User: The target is a retrotransposon gag domain-containing protein from Dorcoceras hygrometricum, possibly just one domain of it.

Target sequence: MREMGVVISWESFRTTFHQEYTLESYYNTKEREFVNLVQGNLKVAEYARQFSSLLSYAPHVANQEWTKQSRFLRGLRPDLFQLVLAGSPSNYAEAVDRTIDI

Starting antibody Fv: VH: QVQLKQSDAELVKPGASVKISCKASGYTSDLSVVHWVKQKPEQGLDWIGYINPEKDYTKYNEKFKDKVTLTADKSSSTASMHLNSLTSEDSAVYFCKRYDPGGNYWGQGTTLTVSS VL: DILMTQSHKFMSTSVGDRVSITCKASQDIKSYLAWYQQKPGRSPKVLIYSASSRYTGVPDRFTGSGSGTDFTLTISNVQSEDLTDYFCQQHRGLSFTFGVGTKLELK

The predicted pose of the binder on its target:
């Protein structure tokens, strides 16, 4: 007489594995998008929006004000970069606001 | 962390030219600008202009663009302001101010006295 | 150019008092305003950035307020070392401008 034990279905295992793999792949893709993000041909508002949206996938940047500000500034078009830098923005939020205000 | 040392006080004759230097020491960033500011006694501060040492990019206040030339030498971490055709109206204390995302730093000031 | 006006060149106060120094911009500068303290023979020291944010190491008795065109630096519990010059600076425009300053003196 076989004792009833915990039965782990093959379908339950496959579903859980697939969900975790998909989530990891999604986050890796988003982190890569952040690392490669520059303004390029983007309008200012779009660059700022994408930067803000992708920050959550780079916590080592998002949690450090100086790093966050520096990454945002380095990604700007050269002409805009000079104007914003000259205004001496004191933090990331001010750097973003100044970029949009120009 | 960043320290700015400006050149010594100058006493010069009208019509001469002078160079005021601003040397940075300590940790510095390539995301920086150096501003220059004029202060006359009992008057406010006048912004002269800025230079980005990495890009050799300059911007001048229109009231100073014919008086002042800003330069920078990355290898010595020194920004310089050249004043030409000096008159008594150029007698002032001149400050450099360095900005980068790490902070704002002021030099100690350089007193320029034109004529007697 | 954006004109920065500090309506009082001199203000008298006593140690322990509360004093407010005002600065008015000739056009909207949002919150792109800084407050500086300057002691005689010394370089300026930033107290406040973004109209209301204290720089690191600035005592709590210094408070900045306002936006747009009207700005105030308030010093509560004035100390003897606070009896010096204060000026505002705007940095919204392409050219930066300063108020002429307010000298805080002992009554």

Where does the antibody sit?

Reply: On a mostly helical surface. VH covers the target's Trp66, Phe81, Leu85 and Ala86, while VL faces its charged Glu94, Asp97, Arg98 and Asp101. A target loop around Ser90 lies between them.

All structures and outcomes here are computed predictions, with no assay behind them. Numbering is sequential along each chain. Antibody residues are marked VH or VL; unmarked ones are the target's.

User: What happens with VH tyrosine 57 to histidine and VL histidine 91 to serine?

Reply: This candidate outperforms the start in silico and becomes the working design. VH His57 rests against Gln82, as tyrosine did. VL Ser91 gives up a hydrogen bond to the Gly87 backbone but still hydrogen-bonds to Arg98. Smaller side chains may fit more easily, though the contacts show no obvious gain.

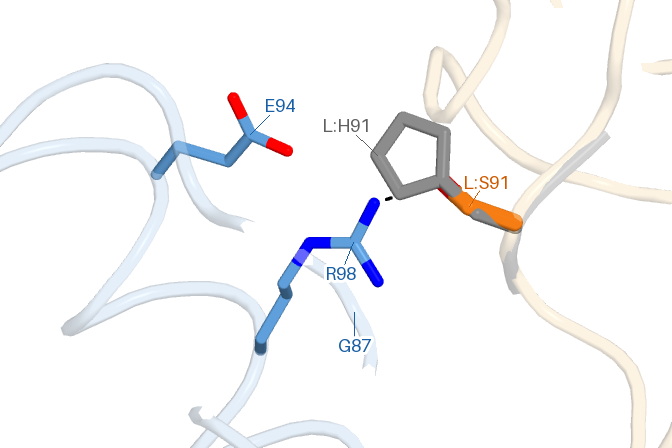
VL histidine 91 to serine near Gly87, Glu94 and Arg98, with the old side chain gray, the new one orange and target residues blue. Here and below, any dashes link polar atoms that lie close in one sampled model; the discussion ignores those that don't recur across predictions.

User: And VH leucine 31 to histidine and glycine 102 to threonine, with VL lysine 30 to serine and tyrosine 49 to arginine?

Reply: Predicted binding is sharply reduced. VH His31 adds Leu85 to its contacts, VH Thr102 settles against Trp66, and VL Arg49 stays on Ser90. But VL Ser30 cannot replace lysine's salt bridges to Asp97 and Asp101, and VL Arg92 loses Asp101 too. Leaving those acids unpaired is a plausible cost.

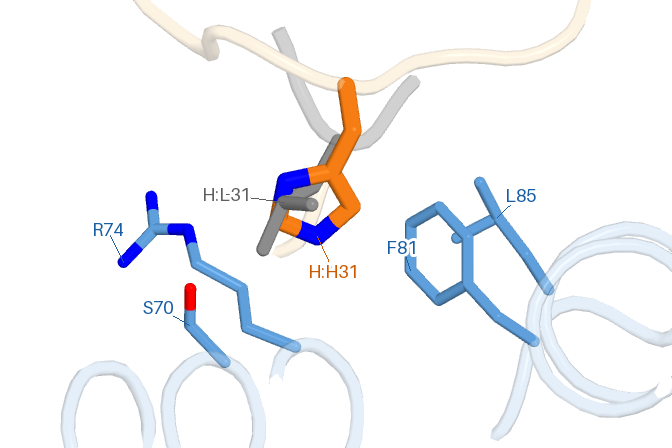
VH leucine 31 to histidine beside Ser70, Arg74, Phe81 and Leu85.

User: What about VH leucine 31 to arginine and tyrosine 50 to phenylalanine?

Reply: It underperforms in silico. VH Arg31 hydrogen-bonds to Ser70 but puts a positive charge near Arg74, where leucine simply packed, so repulsion may contribute. VH Phe50 keeps Ala86 and adds Gln82.

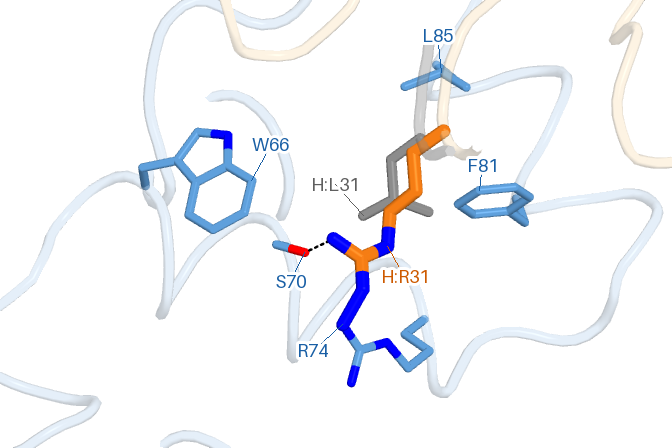
VH leucine 31 to arginine among Trp66, Ser70, Arg74 and Phe81.

User: Suppose we take VH aspartate 30 to tyrosine and tyrosine 99 to leucine, plus VL tyrosine 32 to proline and serine 91 to tyrosine?

Reply: That is computed to be highly unfavorable. The antibody shifts position, and VH Tyr30 cannot form aspartate's salt bridge with Arg74. VH Leu99 retains only Leu85, losing hydrogen bonds to Gln69 and the Pro89 backbone. VL Pro32 lets go of Asp97 and Arg98, and VL Tyr91 trades Arg98 for Leu83 and Ala86. No single mutation can be blamed.

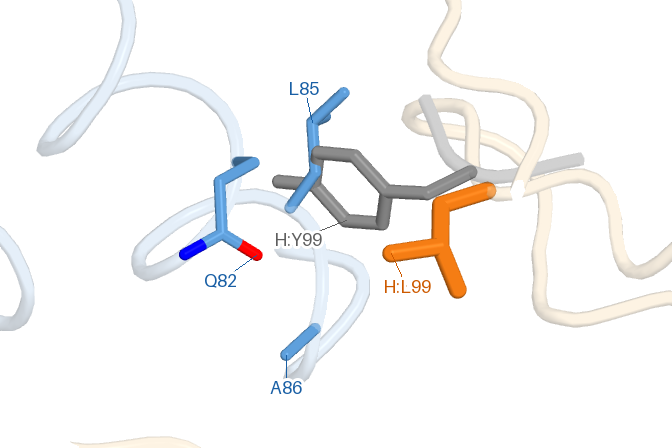
VH tyrosine 99 to leucine near Gln82, Leu85 and Ala86, with the old binder overlaid on the new pose.

User: How about VH serine 29 to glutamate and VL phenylalanine 96 to tryptophan?

Reply: The pair is expected to hurt. VH Glu29 reaches Trp66, where serine had no lasting contact, while VL Trp96 moves from Ala86 to Ser88. The larger ring may fit poorly against the small alanine.

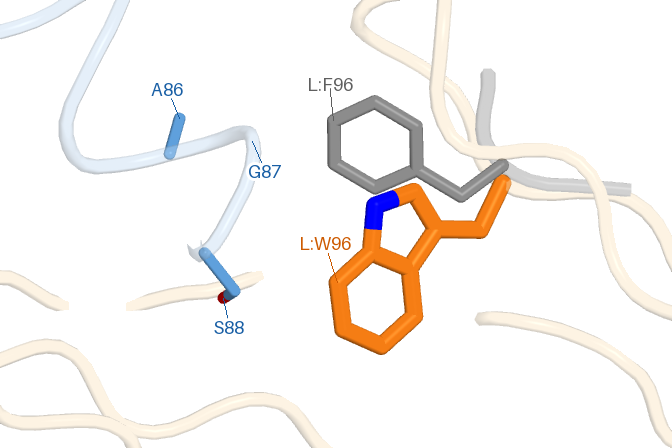
VL phenylalanine 96 to tryptophan by Ala86, Gly87 and Ser88.

User: And VL tyrosine 32 to glutamine with phenylalanine 96 to valine?

Reply: By the model, this candidate is less likely to bind. VL Gln32 loses tyrosine's hydrogen bonds to Asp97 and its packing against Arg98, and VL Val96 only grazes Ala86. VH His35 also loses its bond to the Ala86 backbone. The rings probably provide reach and surface that their replacements lack.

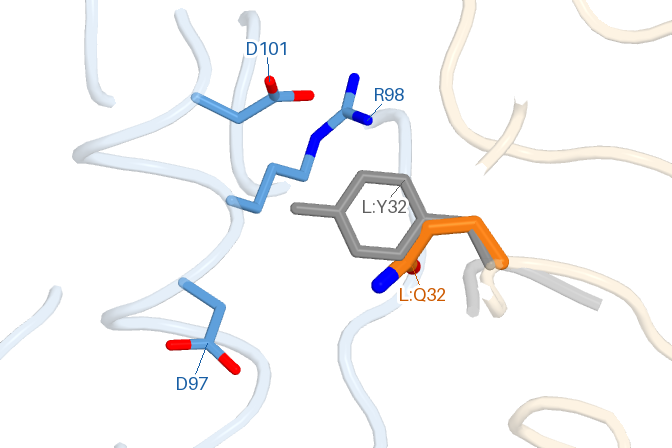
VL tyrosine 32 to glutamine opposite Asp97, Arg98 and Asp101.

User: Take VH serine 32 to glutamine and tyrosine 99 to phenylalanine, with VL serine 91 to lysine and arginine 92 to asparagine.

Reply: It underperforms by a wide margin in silico. VH Phe99 packs broadly but loses the hydrogen bonds to Gln69 and Pro89. VL Lys91 swaps a side-chain bond to Arg98 for one to the Ser88 backbone, and VL Asn92 forfeits the Asp101 salt bridge. VH Gln32, like serine, merely brushes Leu85. Extra packing seemingly cannot offset the polar losses.

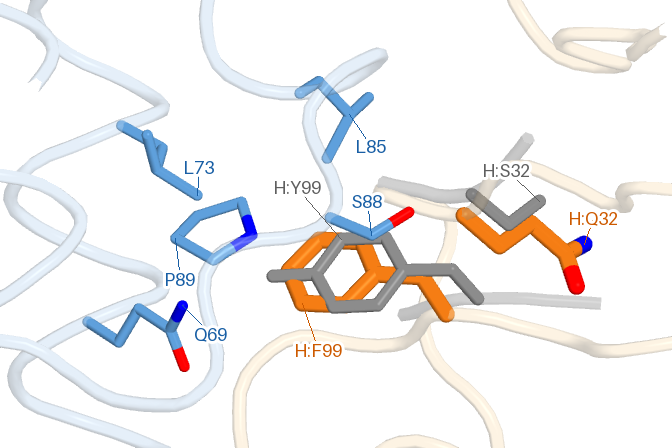
VH tyrosine 99 to phenylalanine and serine 32 to glutamine near Gln69, Leu85 and Pro89.

User: What of VH leucine 31 to tyrosine, tyrosine 50 to glutamine and tyrosine 99 to tryptophan, plus VL lysine 30 to arginine?

Reply: These are expected to hurt badly. VH Trp99 holds the Ser88–Pro89 loop but loses Gln69, and VL Arg30 pairs with Asp101 but not Asp97. VH Tyr31 gains a hydrogen bond to Ser70 and VH Gln50 stays on Ala86, yet the bond from VH His35 to Ala86 disappears. The added bulk may disturb the fit.

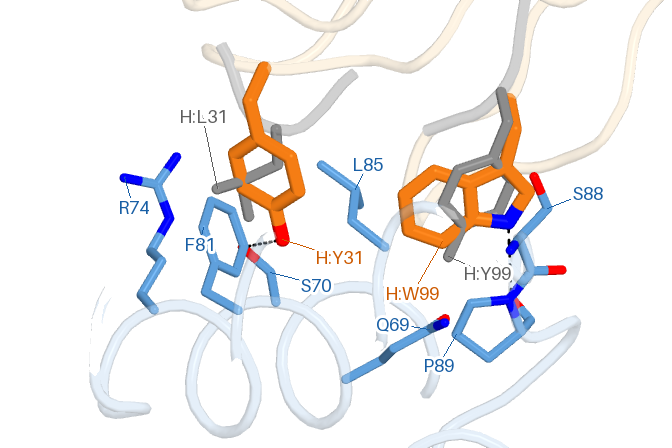
VH tyrosine 99 to tryptophan and leucine 31 to tyrosine near Gln69, Ser70, Phe81 and Pro89.

User: And VH leucine 31 to valine with glycine 102 to arginine?

Reply: Predicted binding is improved, and both mutations enter the working design. VH Val31 exchanges Ser70 for Leu73 while keeping Arg74 and Phe81, a patch that plausibly suits a compact hydrophobic group. VH Arg102 lies against Trp66, which glycine hardly reached; arginine often stacks well on aromatic rings. Either could be responsible.

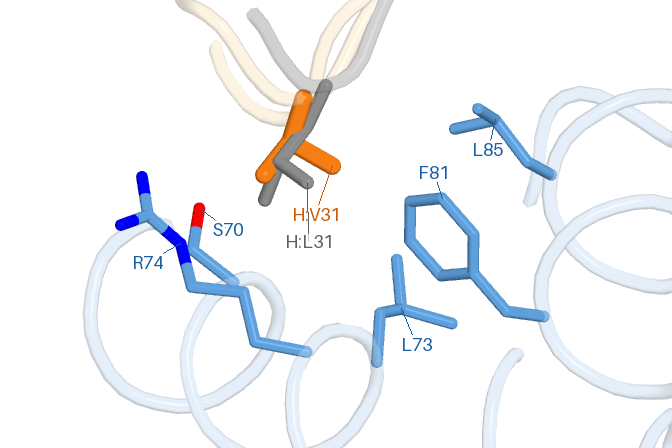
VH leucine 31 to valine beside Ser70, Leu73, Arg74 and Phe81.

User: What if VH histidine 35 and tyrosine 99 both go to threonine?

Reply: The change is computed to be unfavorable. VH Thr35 loses histidine's packing and hydrogen bond at Ala86. VH Thr99 keeps Leu85 but loses Gln69, Ser88 and Pro89. Threonine looks too short for either job.

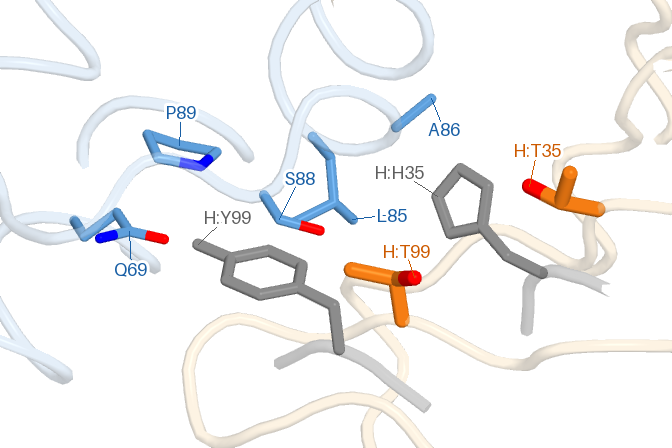
VH tyrosine 99 to threonine and histidine 35 to threonine near Gln69, Leu85, Ala86 and Pro89.

User: How do VH serine 32 to glycine and valine 33 to proline fare?

Reply: The model makes this candidate far less likely to bind. VH Gly32 loses only a faint touch on Leu85, and VH Pro33 still packs there. Elsewhere, VH Val31 leaves Arg74, and VH Pro101 leaves Gln69 and Ser70. Glycine and proline may reshape the loop, since the direct contacts explain little.

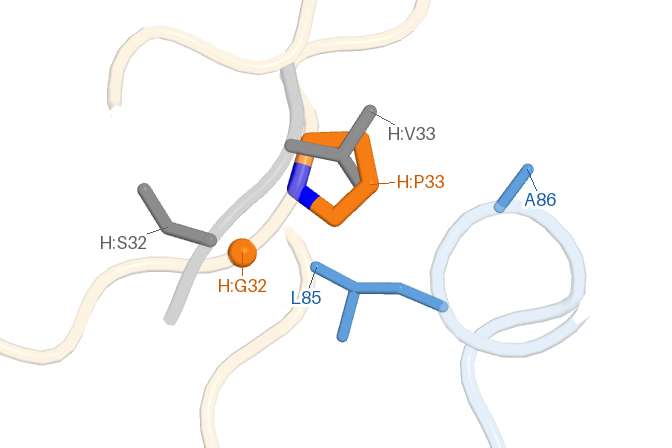
VH valine 33 to proline and serine 32 to glycine by Leu85 and Ala86.

User: And VH valine 33 to alanine with proline 101 to serine?

Reply: Predicted binding is reduced. VH Ala33 leaves Leu85 for Gln82, making a backbone hydrogen bond there. VH Ser101 keeps Trp66 but loses Gln69 and Ser70, and VH His35 comes off Ala86. Trimming these nonpolar side chains probably loosens the packing.

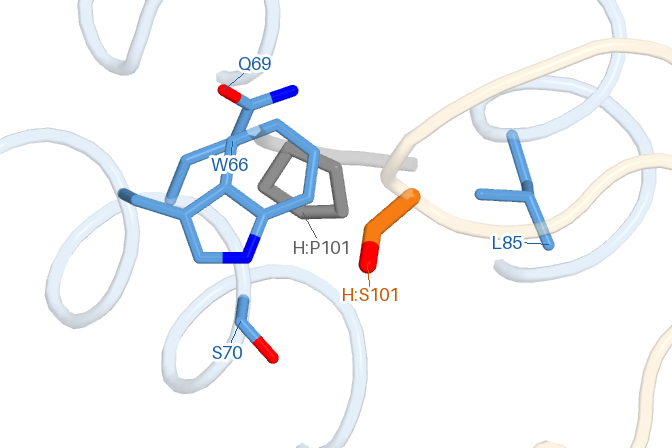
VH proline 101 to serine near Trp66, Gln69 and Ser70.

User: Consider VH asparagine 104 to glutamine, with VL serine 31 to lysine, tyrosine 49 to alanine and serine 50 to aspartate.

Reply: This candidate outperforms the working design in silico and replaces it. VL Lys31 forms salt bridges with Glu94 and Asp97, where serine had no stable contact. VL Asp50 gives up a hydrogen bond to Glu94 but pairs with Arg98 and hydrogen-bonds to Ser90. VL Ala49 largely releases Ser90, and VH Gln104 remains peripheral.

The new charge pairs may outweigh VL Asp50's closeness to the like-charged Glu94, and the salt bridges lost from VL Lys30 to Asp97 and VL Arg92 to Asp101.

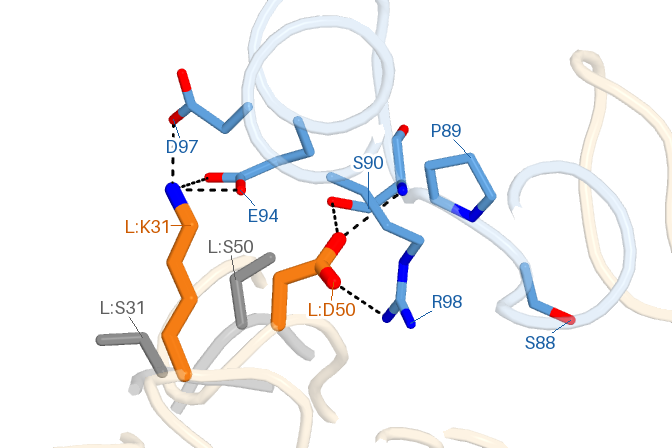
VL serine 50 to aspartate and serine 31 to lysine near Ser90, Glu94, Asp97 and Arg98.

User: What about VL serine 53 to threonine and tyrosine 55 to lysine?

Reply: Predicted binding is essentially unchanged, so the working design stays. VL Thr53 packs against Ser90 instead of hydrogen-bonding to it, VL Lys55 stays marginal, and VH Lys97 gains a bond to Ser88. These small changes may cancel.

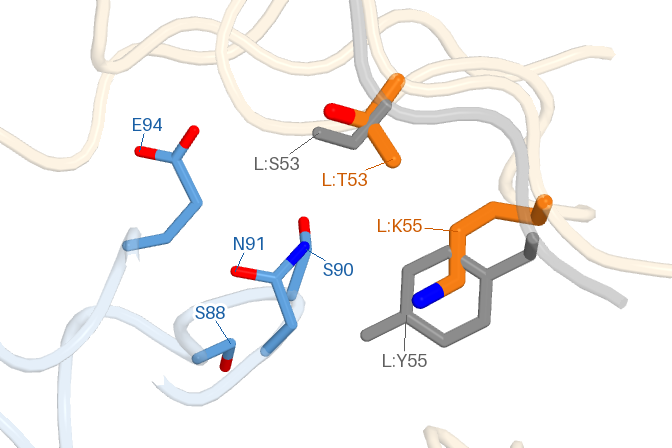
VL serine 53 to threonine and tyrosine 55 to lysine around Ser88, Ser90 and Asn91.

User: And VH tyrosine 99 to histidine with proline 101 to asparagine?

Reply: They are computed to be strongly unfavorable. VH His99 retains only Ser88, without tyrosine's hydrogen bonds. VH Asn101 loses Gln69 and Ser70, and VH Arg102 slips off Trp66. This loop's grip appears to weaken throughout.

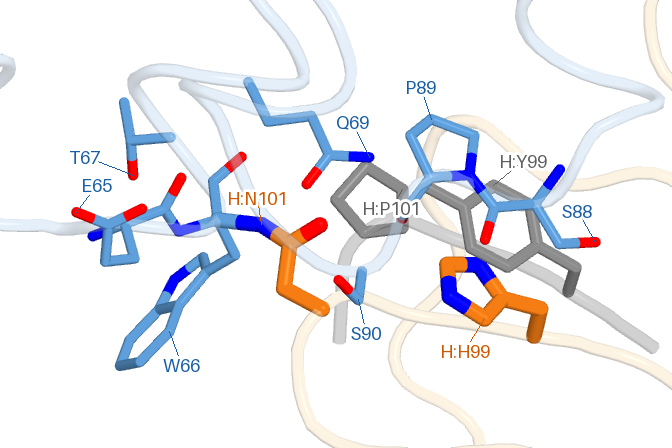
VH tyrosine 99 to histidine and proline 101 to asparagine near Trp66, Gln69, Ser88 and Pro89.

User: Which design comes out best?

Reply: The one carrying VH Val31, His57, Arg102 and Gln104 with VL Lys31, Ala49, Asp50 and Ser91. It far outperforms the start in silico, with a confidently predicted interface.

Its sequence: VH: QVQLKQSDAELVKPGASVKISCKASGYTSDVSVVHWVKQKPEQGLDWIGYINPEKDHTKYNEKFKDKVTLTADKSSSTASMHLNSLTSEDSAVYFCKRYDPRGQYWGQGTTLTVSS VL: DILMTQSHKFMSTSVGDRVSITCKASQDIKKYLAWYQQKPGRSPKVLIADASSRYTGVPDRFTGSGSGTDFTLTISNVQSEDLTDYFCQQSRGLSFTFGVGTKLELK

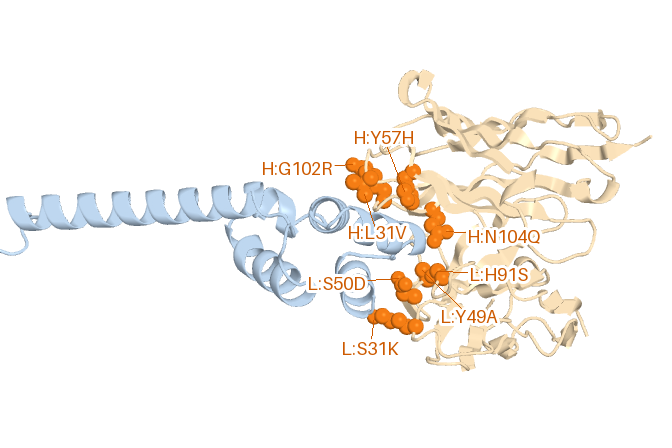
The final complex, with the target pale blue, the binder pale orange and side chains that differ from the start as orange spheres.

User: So what does this target want?

Reply: The predictions favor tyrosine at VH 99, packing against Leu85 while hydrogen-bonding to Gln69 and the Pro89 backbone. Every candidate replacing it underperforms, though always alongside other mutations. Around it, they favor valines at VH 31 and 33 against Leu73, Phe81 and Leu85; VH Pro101 and Arg102 on Trp66; and VH His35 and VL Phe96 at Ala86. VH Asn52 and His57 supply hydrogen bonds to Gln82.

Charged target residues appear to want opposite charges: VH Asp30 for Arg74, VL Asp50 for Arg98, and lysines at VL 30 and 31 for Asp101, Glu94 and Asp97. VL Tyr32 and the small, polar VL Ser91 add hydrogen bonds around Arg98.

Since mutations arrive in groups, the cautions are inferences: avoid bulky or positive side chains at VH 31, glycine with proline at VH 32 and 33, and stripping away the rings at VH 35, VH 99, VL 32 and VL 96.